Redesigning a minibinder against ribosomal protein mL53

The target was large ribosomal subunit protein mL53 from a ray-finned fish (Actinopterygii), possibly just one domain of it.

Target sequence: MAASKKAGVVLKTVKQIIVQFCPFDNNARSAREFLSIVWSDRARSTNMNCEVITQVKHDRSEPTIDVMFVDGERLLMKGSNLTIKEILSALQSHCSAKDPQAKAGDKK

Starting minibinder, 68 residues: SRERLERFEEFFALRAEEGSRVERLMGNIYLEAYFELSEEEKEEKYDQLVENLPDELREFFEEYLEQN

A model of the two together, with the target as the first chain:
């Protein structure tokens, strides 16, 4: 049985990720999936210093993913209308823009 | 009824020992949110909590209830 798993994510240029959601709401699915990806051993191995913080909400507030990069830039994504694919794409695009090695090597 | 809450709590105690690292971390988020609720809120939100468990945990919980 082949495990179809989420693509890995590279966190090299990420300093901190804060994921905020209400576990009781169904609008937080992509935020939960994002957490499972960035908590994975694969993602952690790309940056052992990246801090992943969860903030549990007890109301129906919109889930958010707040990413702080090593250069001080922040990316805020509101997860209720974003798929996991869209969230990962936005994150990796910002990461690639900040990593000259990734742009040179990743572009082929 | 308090009985379904007790089974929910027992299930997560078992998963905290047996799940993968990500499953244990995710389960702890849900359990911590649950314990911050009052007893009345726990009863009121029980169905929502179960419905919104991560898929793998929900399947295991449903199996646990059938056996217990």
């Amino acid at each position: 049985m082949a495990a179809s798993k989420k693509a890995g994510v590279v966190l090299k240029t990420v300093k901190q990720i804060i994921v905020q959601f209400c576990p009781f709401d169904n609008n937080a699915r992509s935020a939960r999936e994002f957490l499972s990806i960035v908590w994975s051993d694969r993602a952690r191995s790309t940056n052992m210093n990246c801090e992943v913080i969860t903030q549990v909400k007890h109301d129906r507030s919109e889930p958010t993913i707040d990413v702080m990069f090593v250069d001080g830039e922040r990316l805020l994504m509101k997860g209720s209308n974003l798929t996991i694919k869209e969230i990962l794409s936005a994150l990796q695009s910002h990461c690639s823009a900040k990593d000259p090695q990734a742009k040179a090597g990743d572009k082929k | 009824s308090r009985e379904r809450l007790e089974r929910f709590e027992e299930f997560f105690a078992l998963r905290a020992e047996e799940g993968s690292r990500v499953e244990r971390l995710m389960g702890n988020i849900y359990l911590e949110a649950y314990f911050e609720l009052s007893e009345e809120e726990k009863e009121e939100k029980y169905d929502q909590l179960v419905e919104n468990l991560p898929d793998e945990l929900r399947e295991f919980f449903e199996e646990y209830l059938e056996q217990n």

Every structure and binding outcome here came from computation, not experiment.

The starting design lay against the target mainly through helix 2. Its Arg21 formed a salt bridge with target Asp41 and a hydrogen bond to the backbone of target Trp39, while sitting near the like charge of target Arg44. Binder Val22, Leu25, Met26 and Ile29 gathered around that tryptophan. Further along, binder Tyr30 met target Pro23 and Arg32, binder Ala33 touched target Pro23 and Phe24, and binder Glu36 hydrogen-bonded to target His58. Binder Leu37, in a loop, and Lys45, Leu49 and Asn52, on helix 3, also contacted target Phe24.

All swaps were in the binder, and each design was built on and compared with the best so far, called the reference.

1. With I29V, A33P, L37Q and N52H, predicted binding to the target got worse. No reliable pose emerged to show what became of the old contacts with target Trp39, Pro23 and Phe24. Proline may have distorted helix 2, but the four swaps could not be separated. The starting design remained the reference.

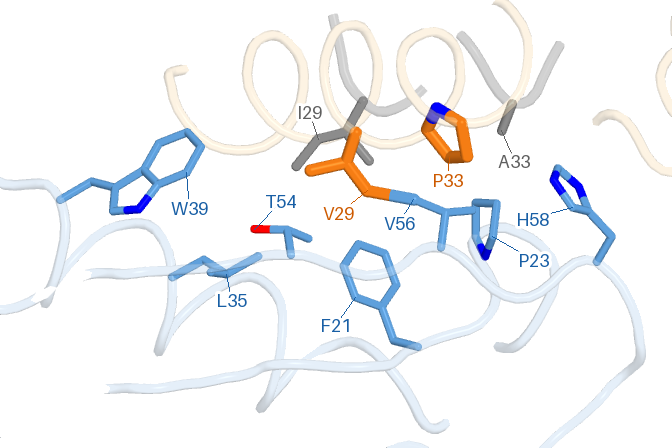
I29V and A33P near target Pro23, Trp39 and Thr54, with old side chains in gray, new ones in orange and target residues in blue. These views use one predicted model apiece and draw its polar contacts as dashes; the discussion ignores those that don't recur across predictions.

2. For the M26R and E36R variant, the modelled strength of binding shrank, and both were dropped. Binder Met26 had rested against target Leu35, Ser36 and Trp39, and binder Glu36 against target His58. The new pose was uncertain, though burying a charge in the largely nonpolar site at position 26 could have been costly.

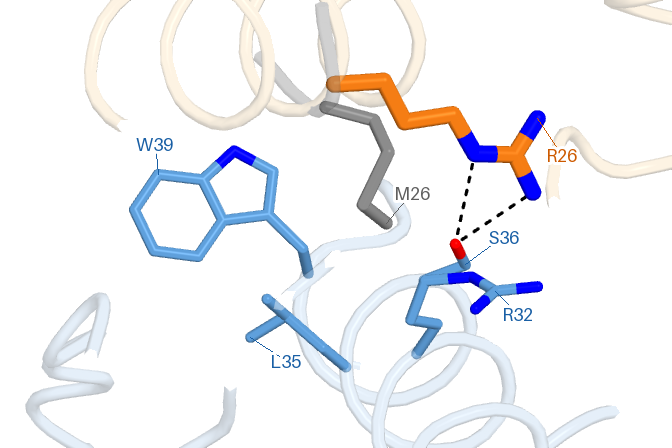
M26R beside target Arg32, Leu35, Ser36 and Trp39.

3. Next came A33F and V50R. Predicted affinity for the target: worsened. Binder Ala33 had touched target Pro23 and Phe24, whereas Val50, on binder helix 3, had no lasting target contact. Without a dependable model of the complex, neither swap could be blamed alone, and the reference stood.

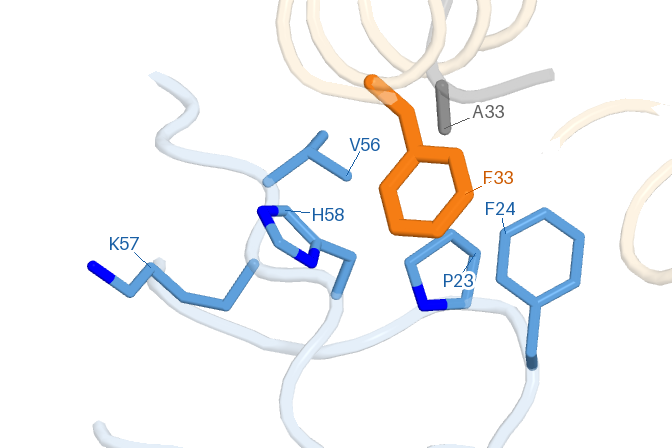
A33F beside target Pro23, Phe24, Val56 and His58.

4. Computed affinity following M26W and K45H increased over the reference. Binder Trp26 kept methionine's contact with target Leu35, left Trp39, reached Phe21 and Arg32, and hydrogen-bonded to Ser36. Binder His45 lay against target Phe24, as the lysine had. The indole's broad face and hydrogen-bond donor plausibly suited this partly polar site, although its effect was not isolated. Both swaps were carried forward.

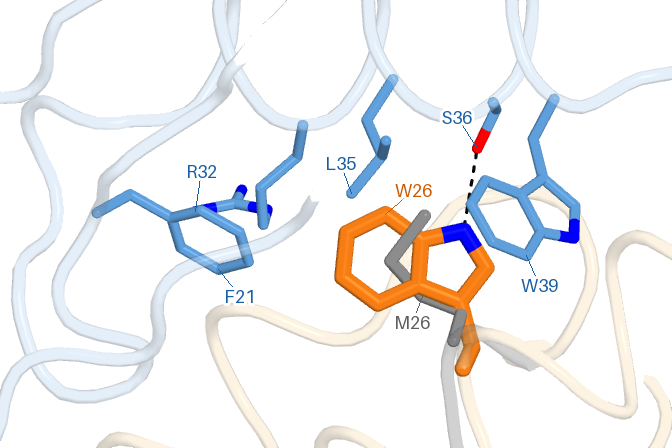
M26W among target Phe21, Arg32, Leu35, Ser36 and Trp39.

5. Given R21H, L25A, A33L and E36D, the binder was expected to bind far worse, and it could not be placed with confidence. These helix 2 positions had held the salt bridge to target Asp41 and contacts with target Leu35, Trp39, Pro23, Phe24 and His58. Shortening three side chains may have left several partners out of reach. None of the swaps was kept.

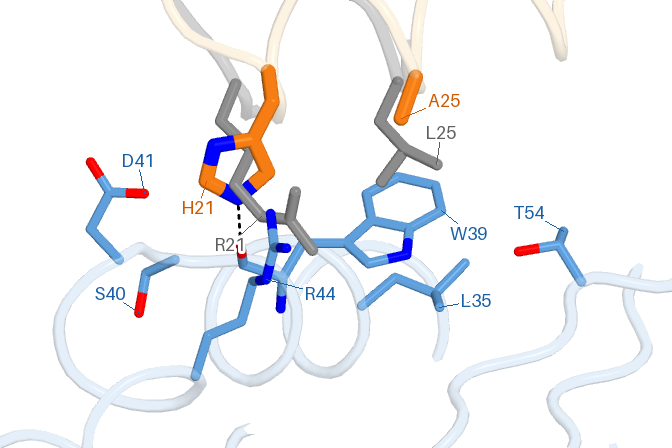
R21H and L25A near target Leu35, Trp39, Asp41 and Arg44.

6. When it came to L49F and E56N, predicted binding got worse. Binder Leu49 had touched target Pro23 and Phe24, but phenylalanine reached only Phe24. On binder helix 4, Asn56 lost the glutamate's hydrogen bond to target Ser36, perhaps because it was shorter. New contacts from binder Ile29 and Tyr30 to target Pro23 apparently did not compensate, and the reference stayed.

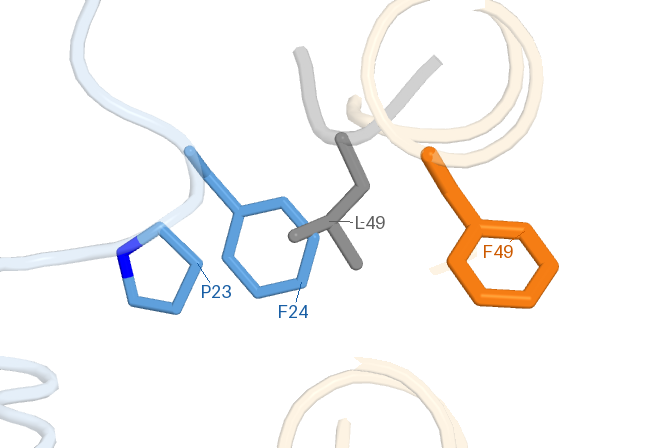
L49F beside target Pro23 and Phe24.

7. For the A33F and Q48E variant, the computed strength of binding grew, making it the reference. Binder Phe33 kept alanine's contacts with target Pro23 and Phe24 and spread across Val56 and His58. Binder Glu48 traded glutamine's contact with target Phe24 for a salt bridge to Arg60. Fuller packing and charge pairing may both have helped, even as binder Ile29 and Leu37 lost contacts. Design 3 had also contained A33F, so its setback probably reflected V50R or the different background.

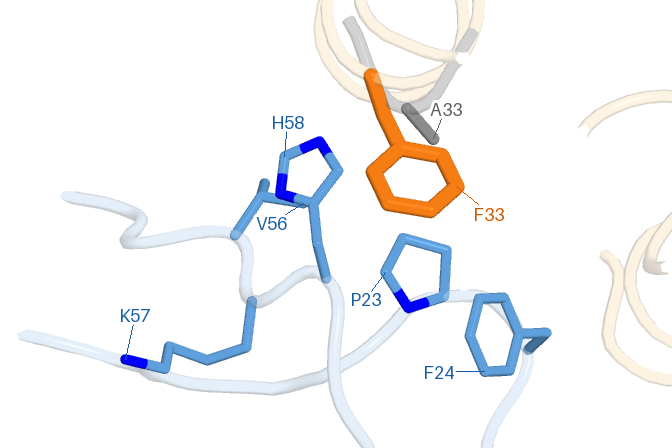
A33F with target Pro23, Phe24, Val56, Lys57 and His58.

8. Next came E9A and F60P. Predicted affinity for the target: improved. Neither position, on binder helices 1 and 4 respectively, made steady contact with the target before or after. Binder Asn52 picked up a hydrogen bond to the backbone of target Phe24, but the contacts did not explain how the swaps helped. Both joined the reference.

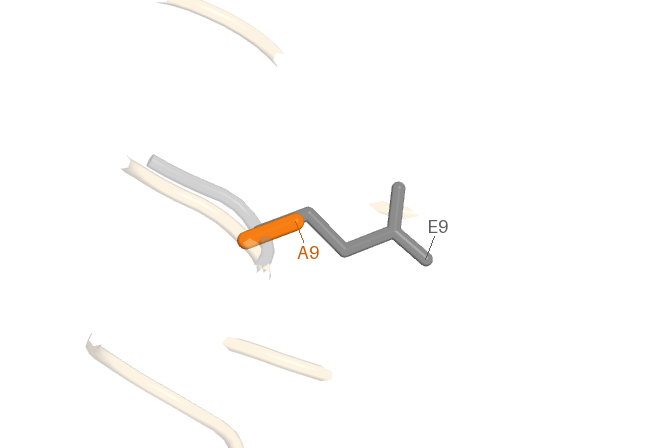
E9A, with no target residue close enough to be drawn.

9. Modelled affinity following L5F and Y30L decreased sharply, and the design, which had no trustworthy pose, was set aside. Binder Leu5, on helix 1, had been outside the interface, while binder Tyr30 had leaned on target Pro23 and hydrogen-bonded to its backbone. Leucine offers neither a ring nor a hydroxyl, making Y30L the likelier cause.

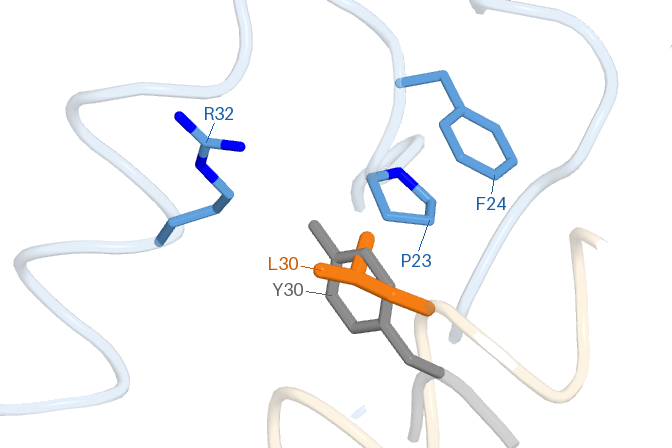
Y30L near target Pro23, Phe24 and Arg32.

10. Given R2E, L5F, Y34F and E66A, the binder was expected to bind better, and all four were carried forward. These positions, in the opening loop and helices 1, 2 and 4, had no persistent target contacts in either form, so the interface offered no explanation. The presence of L5F here did strengthen the suspicion against Y30L in design 9.

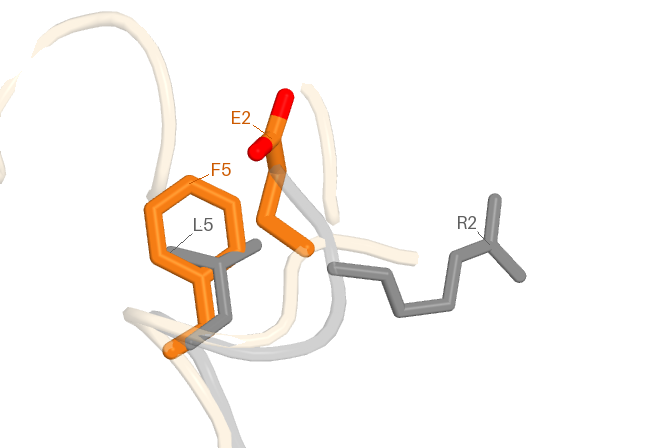
R2E and L5F, with no target residue near enough to be shown.

11. When it came to R21F and Y30N, predicted binding got far worse. Binder Phe21 touched target Trp39 and Arg44 but could not reproduce arginine's salt bridge to Asp41 or its hydrogen bond to the Trp39 backbone. Binder Asn30 lost hold of target Pro23, and binder Ile29 left target Thr54. Losing anchors at two points on helix 2 probably accounted for the drop. The reference was unchanged.

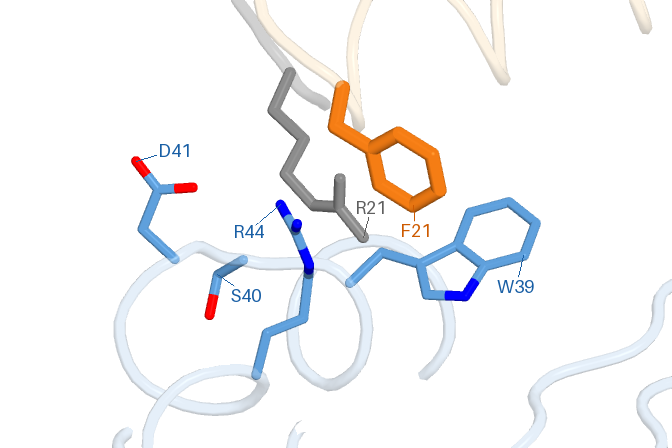
R21F beside target Trp39, Ser40, Asp41 and Arg44.

12. For the L25F, I29L, E48S and E56L variant, the modelled strength of binding stayed about the same. Binder Phe25 added target Thr54 to its Leu35 and Trp39 contacts, while binder Leu29 moved from target Thr54 to Phe21 and Val56. Binder Ser48 touched target Phe24 instead of pairing with Arg60, and binder Leu56 only grazed target Ser36, the hydrogen bond gone. Extra packing may have offset the lost polar bonds. The swaps were not adopted.

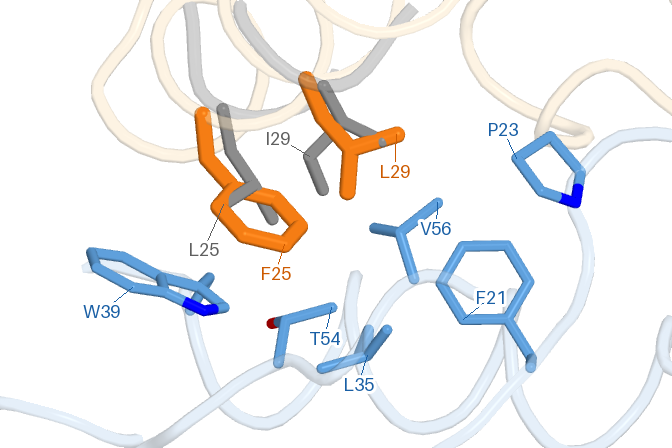
I29L and L25F near target Phe21, Leu35, Trp39, Thr54 and Val56.

13. Next came F33L and E48W. Computed affinity for the target: worsened. Binder Leu33 retained target Pro23 and Phe24 but fell short of Val56 and His58. Binder Trp48 lay along target Phe24, Asp25 and Asn26, giving up the Arg60 salt bridge. Binder Arg21 also lost its salt bridge, and binder Asn52 its hydrogen bond to target Phe24. The added bulk seemed a poor trade, and the reference held.

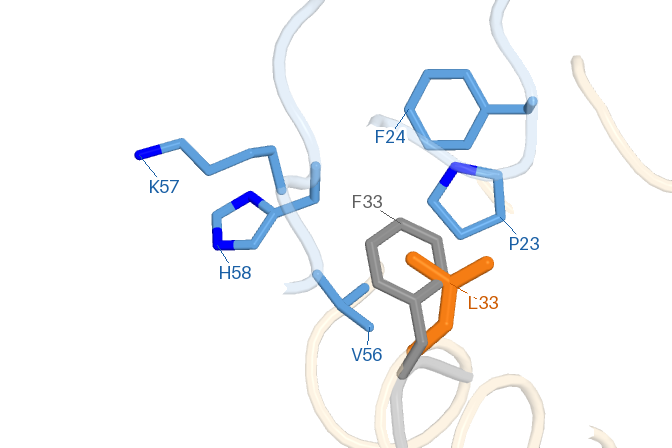
F33L beside target Pro23, Phe24, Val56 and His58.

14. Predicted affinity following F33L, L49F, N52D and E56Q fell far below the reference. Binder Leu33 touched only target Pro23 and Val56, binder Phe49 lost target Pro23, and binder Gln56 let go of target Ser36. Binder Asp52 gained a salt bridge to target Arg32 but lost the hydrogen bond to the Phe24 backbone, presumably for lack of asparagine's amide donor. The new charge pair did not rescue the design, which was discarded.

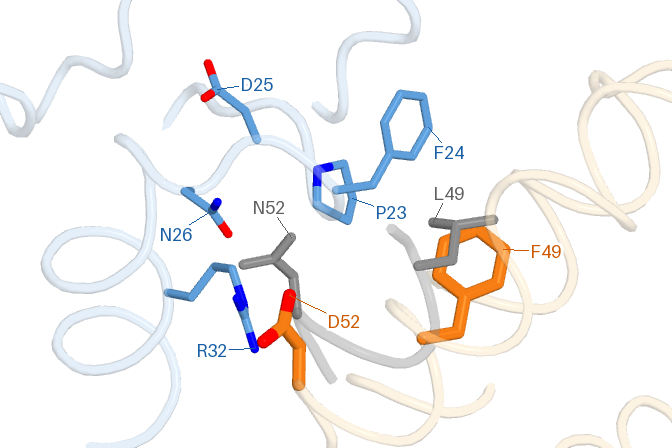
N52D and L49F near target Pro23, Phe24, Asn26 and Arg32.

15. Given L25R and F33V, the binder was expected to bind far worse. Binder Arg25 stayed on target Trp39 but lost Leu35, and binder Val33 reached only target Pro23. Binder Arg21 and Val22 lost some packing too, despite a few new contacts nearby. A charge on a nonpolar patch and an underfilled site were both plausible causes. Neither swap was kept.

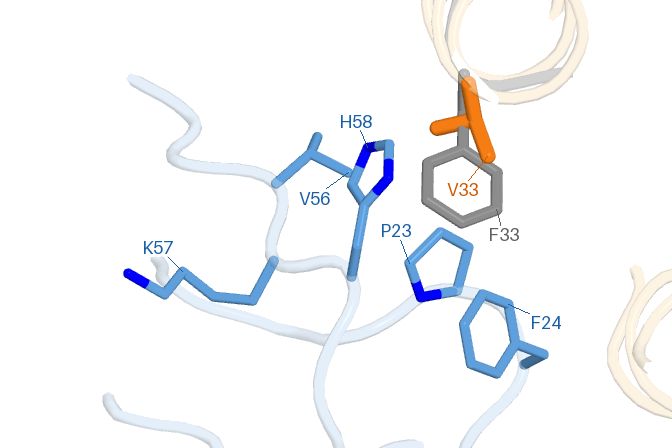
F33V beside target Pro23, Phe24, Val56 and His58.

16. When it came to E36W and N52Y, modelled binding got worse. Binder Trp36 rested on target His58 without glutamate's hydrogen bond. Binder Tyr52 covered target Phe24, Asp25 and Asn26 and kept its own backbone bond to target Arg32, but asparagine's side-chain hydrogen bonds were gone. These polar sites seemed to reward hydrogen bonding over bulk, and the reference remained.

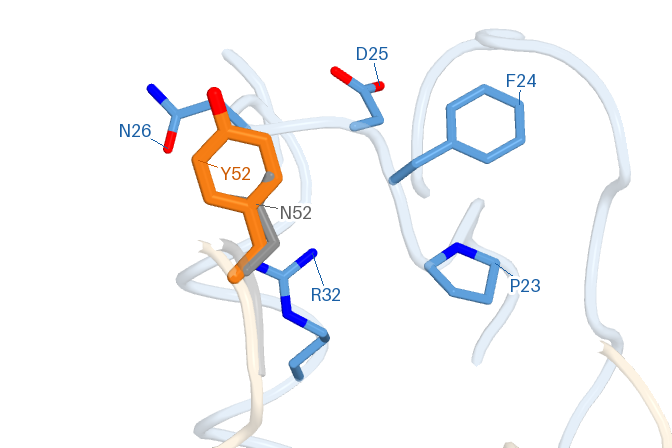
N52Y near target Phe24, Asp25, Asn26 and Arg32.

17. For the R21W and V22T variant, the predicted strength of binding shrank greatly, and it was not kept. Binder Trp21 touched only target Arg44, losing all of arginine's interactions with target Trp39 and Asp41. Binder Thr22 kept target Ser36 but lost Ser40. As in design 11, an aromatic ring appeared a poor substitute for arginine's polar bonds, though V22T may have contributed.

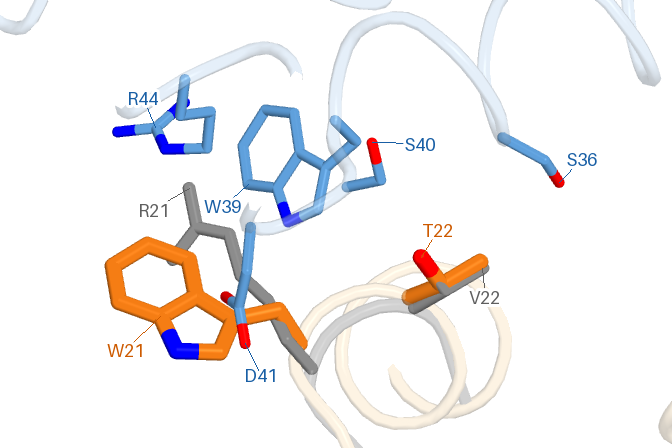
R21W and V22T near target Ser36, Trp39, Ser40, Asp41 and Arg44.

The best overall was design 10, predicted to bind far better than the start, with a confidently modelled interface. It carried R2E, L5F, E9A, M26W, A33F, Y34F, K45H, Q48E, F60P and E66A.

Final sequence: SEERFERFAEFFALRAEEGSRVERLWGNIYLEFFFELSEEEKEEHYDELVENLPDELREPFEEYLAQN

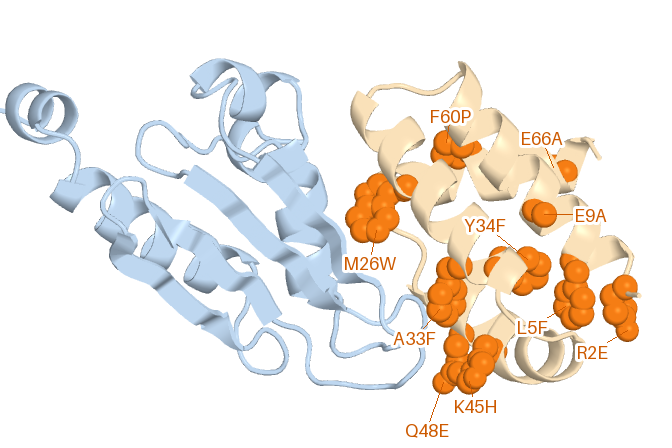
The whole final complex, with the target in pale blue, the binder in pale orange and side chains that differ from the start as orange spheres.

The predictions favored a binder whose helix 2 offered a nonpolar face with large aromatics at two positions: Trp26 against target Phe21, Arg32 and Leu35, with a hydrogen bond to Ser36, and Phe33 across target Pro23, Phe24, Val56 and His58. Binder positions 25 and 29 appeared to accept other hydrophobic side chains, while binder His45 and Leu49 covered target Phe24.

Around that core, the models preferred specific polar partners, pairing binder Arg21 with target Asp41 and the Trp39 backbone, binder Tyr30 with the target Pro23 backbone, and binder Asn52 with target Arg32 and the Phe24 backbone. Glutamates at binder positions 36, 48 and 56 met target His58, Arg60 and Ser36 respectively, though the last two were replaced without net loss in one repacked design.

The predictions argued against replacing binder Arg21 or Tyr30, shrinking Phe33, or putting arginine at 25 or 26, proline in helix 2, phenylalanine at 49, or bulky aromatics at 36, 48 and 52. Because every design combined swaps, these preferences remained inferences, and some predicted gains came from outside the interface for reasons the contacts did not reveal.